A leucine lies near the end of one helix of FlbT, a probable flagellum biosynthesis repressor from Rhodopseudomonas palustris, on a face where hydrocarbon side chains mingle with charged and polar ones. This protein is the target of a 68-residue minibinder.

The target sequence: MPLRVELKPFERIVIGQSVITNSDTRTTFLIDGDAPILREKDILTAETANTPVKRIYLCVQMMYLQNDIPAYQDLYLGFIKELIEAVPSFRETIEATSNHILSGNLYKALRELRPLIKREEELLSR

The starting binder: SLSEKEESKEEMLESFKKRAEYIRNNLKEKDGKYYGKDGSEIPEKEALRLLRQLDFAEKGIEILEASQ

Every structure here, and every rise or fall in binding, comes from computation and has not been checked by experiment. Each mutant is made from, and compared with, the best design so far, called the template. The starting binder has no reliably modelled position on FlbT.

The change S8->V, in the binder's first helix, is predicted to weaken binding. Neither version settles convincingly on the target, so contacts offer no explanation. Valine branches close to the backbone and is a mediocre helix former, which may contribute. The starting design remains the template.

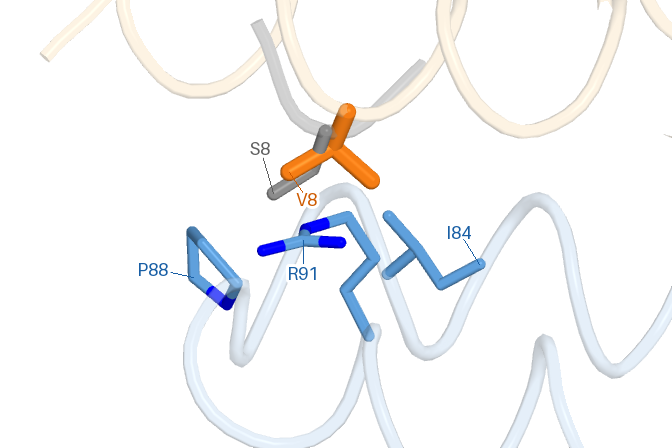
Binder change S8->V, with the old side chain in gray, the new one in orange, and target residues I84, P88 and R91 in blue. In every panel, a dashed line is a polar contact in that particular model; some don't hold up in repeat predictions, and the text doesn't count them.

Q53->S, in the second helix, is predicted to strengthen binding greatly. The binder now takes up a well-defined position, in which S53 donates a hydrogen bond to the backbone of target L102. A short hydroxyl side chain loses little freedom in making such a bond and may help seat the helix, although the starting design offers no trustworthy contacts for comparison. This mutant becomes the template.

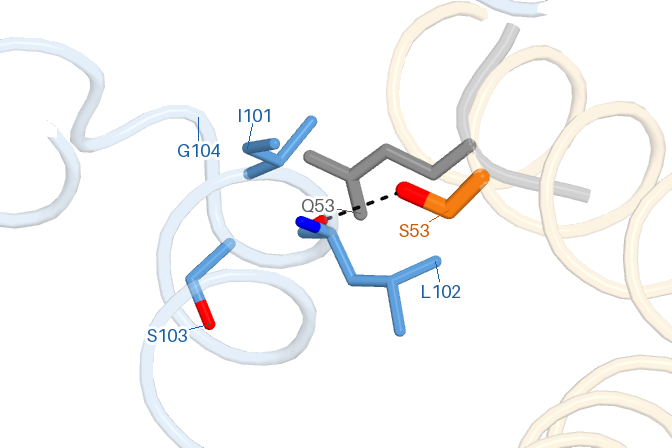
Binder change Q53->S, shown with target residues I101, L102, S103 and G104.

With G60->Y, further along the second helix, the modelled interface deteriorates sharply. The glycine only grazes target L77, and with tyrosine the binder can no longer be placed reliably. Having no side chain probably lets the helix approach the target closely here, leaving no room for an aromatic ring. G60 is kept.

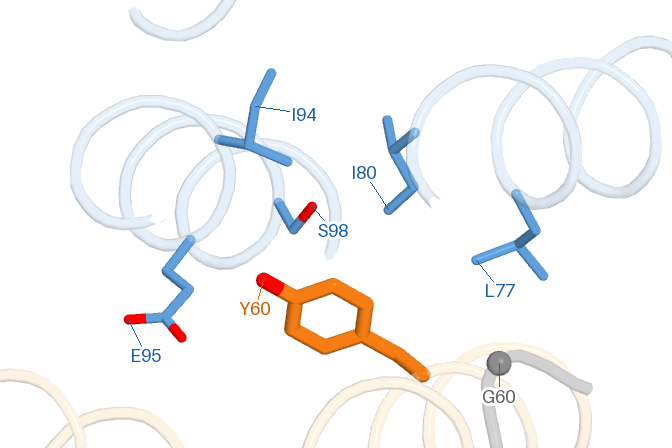
Binder change G60->Y, shown with target residues L77, I80, I94, E95 and S98.

The mutant I63->W, about a turn further on, ranks far worse. In the template, I63 rests against target L77 and K81, and its backbone forms a hydrogen bond with K81. Tryptophan leaves the docking uncertain. It is hydrophobic too, but its broad, rigid rings may not fit a space between a leucine and the hydrocarbon stem of a lysine. The change is dropped.

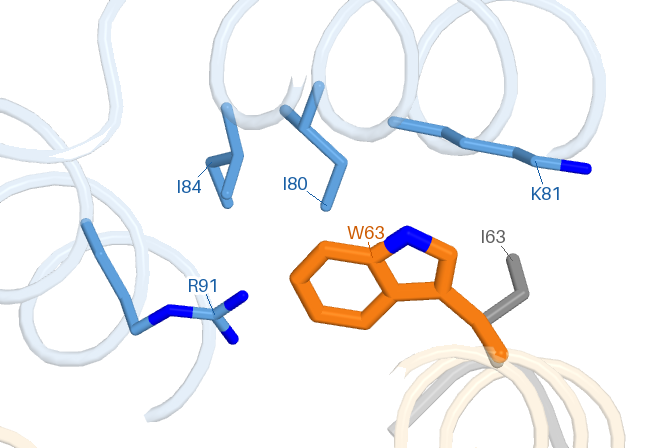
Binder change I63->W, with the old binder overlaid on the new pose and target residues I80, K81, I84 and R91 drawn.

Together, A20->K in the first helix and D55->Q in the second are predicted to diminish binding. Binder position 20 makes no lasting contact with either side chain. D55 accepts a hydrogen bond from target Q73, whereas the longer, neutral glutamine merely brushes that residue. Binder K59 gains contacts with target D74 and L77, evidently without making up the difference. The lost hydrogen bond is a plausible cause, though the paired changes cannot be separated, and neither is carried forward.

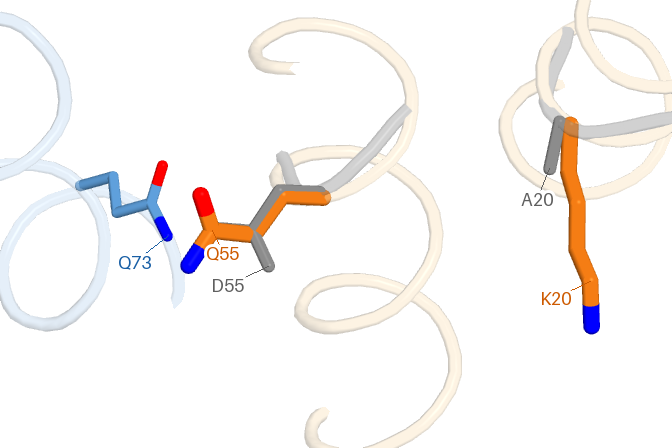
Binder changes D55->Q and A20->K, shown with target residue Q73.

Combining E4->F, near the start of the first helix, with I63->Y is predicted to weaken binding severely. Beforehand, binder E4 lies against target P88 and I63 against target L77 and K81; afterwards, no dependable arrangement emerges. Either change could be responsible, but the resemblance to the tryptophan mutant suggests that position 63 takes poorly to aromatic bulk. The template stands.

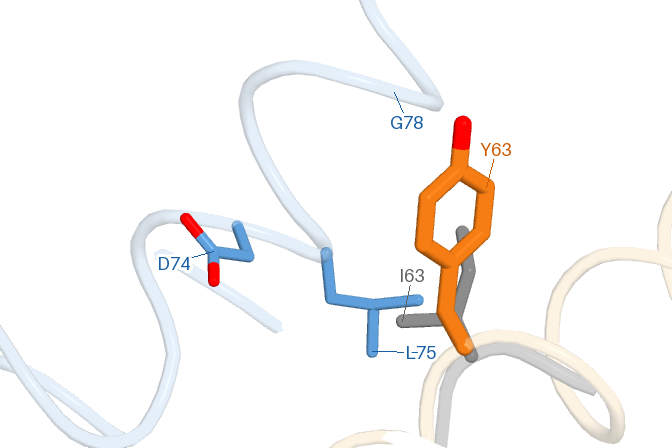
Binder change I63->Y, with the old binder superimposed on the new pose and target residues D74, L75 and G78 drawn.

E21->K leaves predicted binding essentially unchanged. Neither side chain at this first-helix position keeps in touch with the target, which is probably why even a reversal of charge matters so little. The template retains E21.

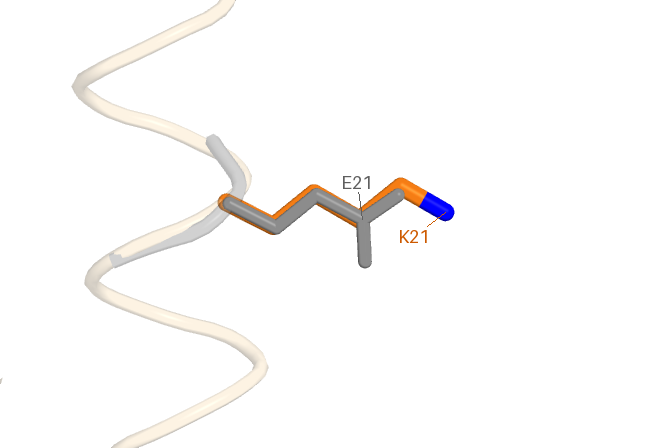
Binder change E21->K, with no target residue near enough to be drawn.

A binder carrying L64->E, late in the second helix, is predicted to bind much worse. L64 leans on target K81, and the glutamate mutant has no well-defined placement. An acid beside a lysine might promise a salt bridge, but much of a lysine side chain is hydrocarbon. The leucine probably covers that nonpolar stretch, a job for which a strongly hydrated carboxylate is ill suited. L64 stays.

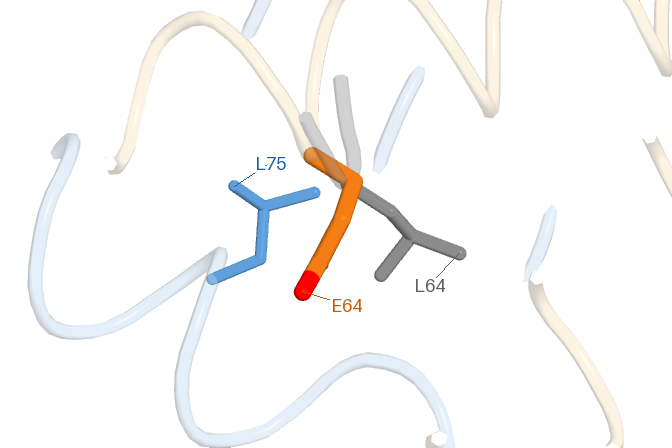
Binder change L64->E, with the old binder laid over the new pose and target residue L75 drawn.

The pair S53->Q and A57->V, one turn apart on the second helix, is predicted to boost binding. Q53 preserves the hydrogen bond to the backbone of target L102 and also presses against that residue, while V57 makes firm contact with the same leucine, which alanine scarcely reaches. Binder F16 gives up contacts with target I80 and S98, but fuller burial of L102 seems to outweigh the loss. This mutant becomes the template.

Because glutamine is the original residue at position 53, the new template differs from the starting design only by A57->V. The valine therefore accounts for the gain over the start, and glutamine appears to serve well once a larger hydrophobic neighbour helps hold the helix in place.

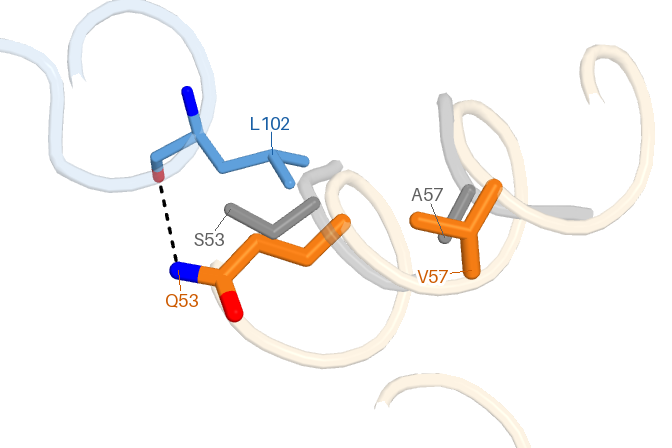
Binder changes S53->Q and A57->V, shown with target residue L102.

When S8->A and E10->L are made in the first helix, the modelled interface improves. S8 sits against target P88 and R91 and hydrogen-bonds to the backbone of P88; alanine forfeits the bond but keeps the packing. Binder position 10 has no persistent target contact before or after, and binder F16 regains its contact with target S98. Alanine favors a helix more than serine does, so a steadier helix is one possible reason, but the credit cannot be assigned to either change alone. Both pass into the template.

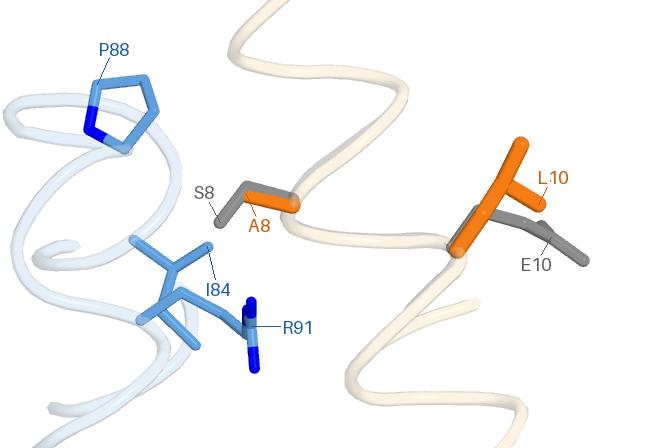
Binder changes S8->A and E10->L, shown with target residues I84, P88 and R91.

The mutant E11->D ranks about level with the template. Either acid at this first-helix position lies against target R91 and forms a salt bridge with it, suggesting that the flexible arginine can accommodate a shorter partner. Elsewhere, hydrogen bonds appear from binder R52 to target Q73 and from binder Q68 to target K81, while binder M12 parts from target I94. With no net gain, E11 is kept.

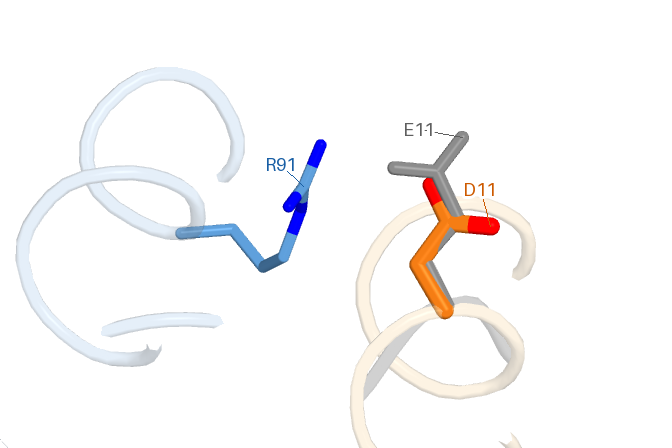
Binder change E11->D, shown with target residue R91.

A8->Y with S15->D, both in the first helix, is predicted to diminish binding drastically. In the template, A8 tucks against target P88 and R91, and S15 touches and hydrogen-bonds to target E95. The mutant finds no credible position. Tyrosine may be too large for the spot alanine fills, and aspartate would replace a hydrogen-bond donor with a negative charge facing another. Either effect could suffice, and both changes are discarded.

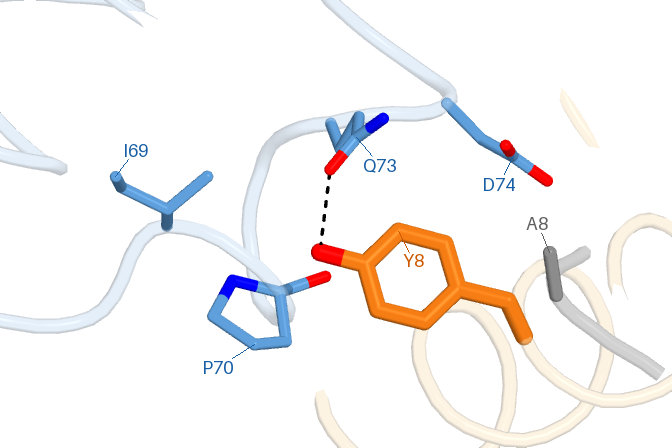
Binder change A8->Y, with the old binder overlaid on the new pose and target residues I69, P70, Q73 and D74 drawn.

With K5->L, early in the first helix, the design is predicted to bind worse. Leucine touches target E85 just as lysine does, but other contacts lapse: binder E4 with target P88, binder M12 with target I94, and binder R19 with target L102. Although K5 makes no salt bridge in the model, its positive charge near E85 may help align the whole helix. The lysine is retained.

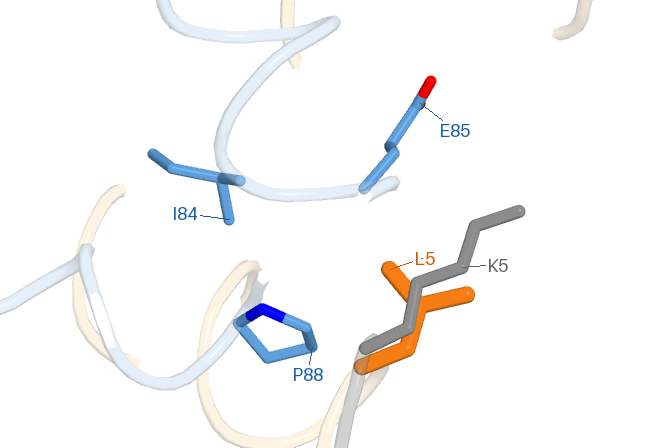
Binder change K5->L, shown with target residues I84, E85 and P88.

K28->Y, in a strand between the binder's helices, makes no appreciable difference to predicted binding. Neither residue engages the target consistently. Binder S67 gains a hydrogen bond to target E85, while binder M12 loses touch with target I94 and the backbones of binder I63 and A66 lose their bonds to target K81. These shifts have no evident link to position 28, and the change is not adopted.

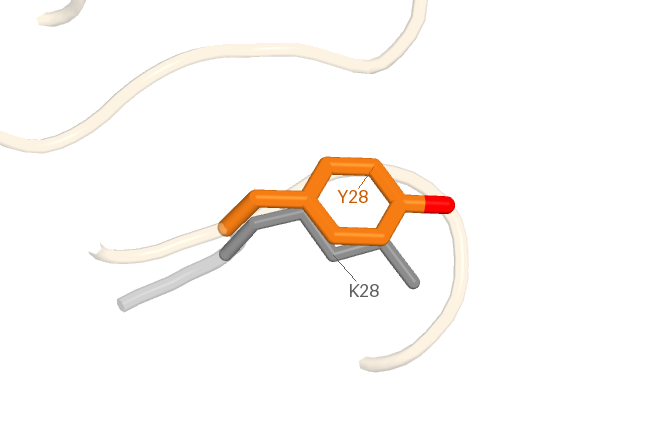
Binder change K28->Y, with no target residue close enough to appear.

The best design overall carries S8->A, E10->L and A57->V. It ranks far better than the starting binder, and its interface is modelled with confidence.

Its sequence: SLSEKEEAKLEMLESFKKRAEYIRNNLKEKDGKYYGKDGSEIPEKEALRLLRQLDFVEKGIEILEASQ

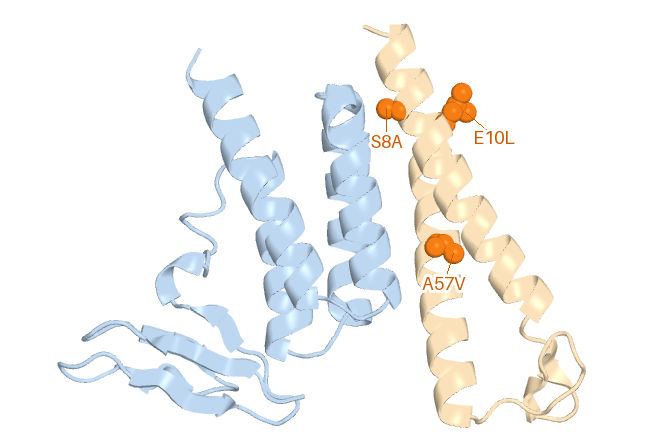
The whole final complex, with the target in pale blue, the binder in pale orange, and the side chains that differ from the start as orange spheres.

The predictions favor a binder that lays two helices across this face of FlbT and covers its leucines. Target L102 is surrounded by binder R19, Q53, F56 and V57, with a compact hydrophobic side chain favored at 57 and, at 53, a donor able to reach the target backbone. Binder F56 also spans target I69, Q73, Y76, L77 and I101, while binder M12 meets target I84, R91, I94 and E95, and binder F16 meets target L77 and S98. These large nonpolar residues look central, though no mutant tests them. Aliphatic side chains suit binder positions 63 and 64, beside target K81.

Around this core, the models favor complementary polar partners: lysines at binder positions 5 and 9 near target E85, an acid of either length at 11 for target R91, a hydroxyl at 15 for target E95, and aspartate at 55 for target Q73. Binder positions 8 and 60 appear best kept small. The predictions argue against aromatic bulk at 60 or 63, an acid at 64 and leucine at 5, and, less certainly because the changes come paired, against a large ring at 8 or an acid at 15.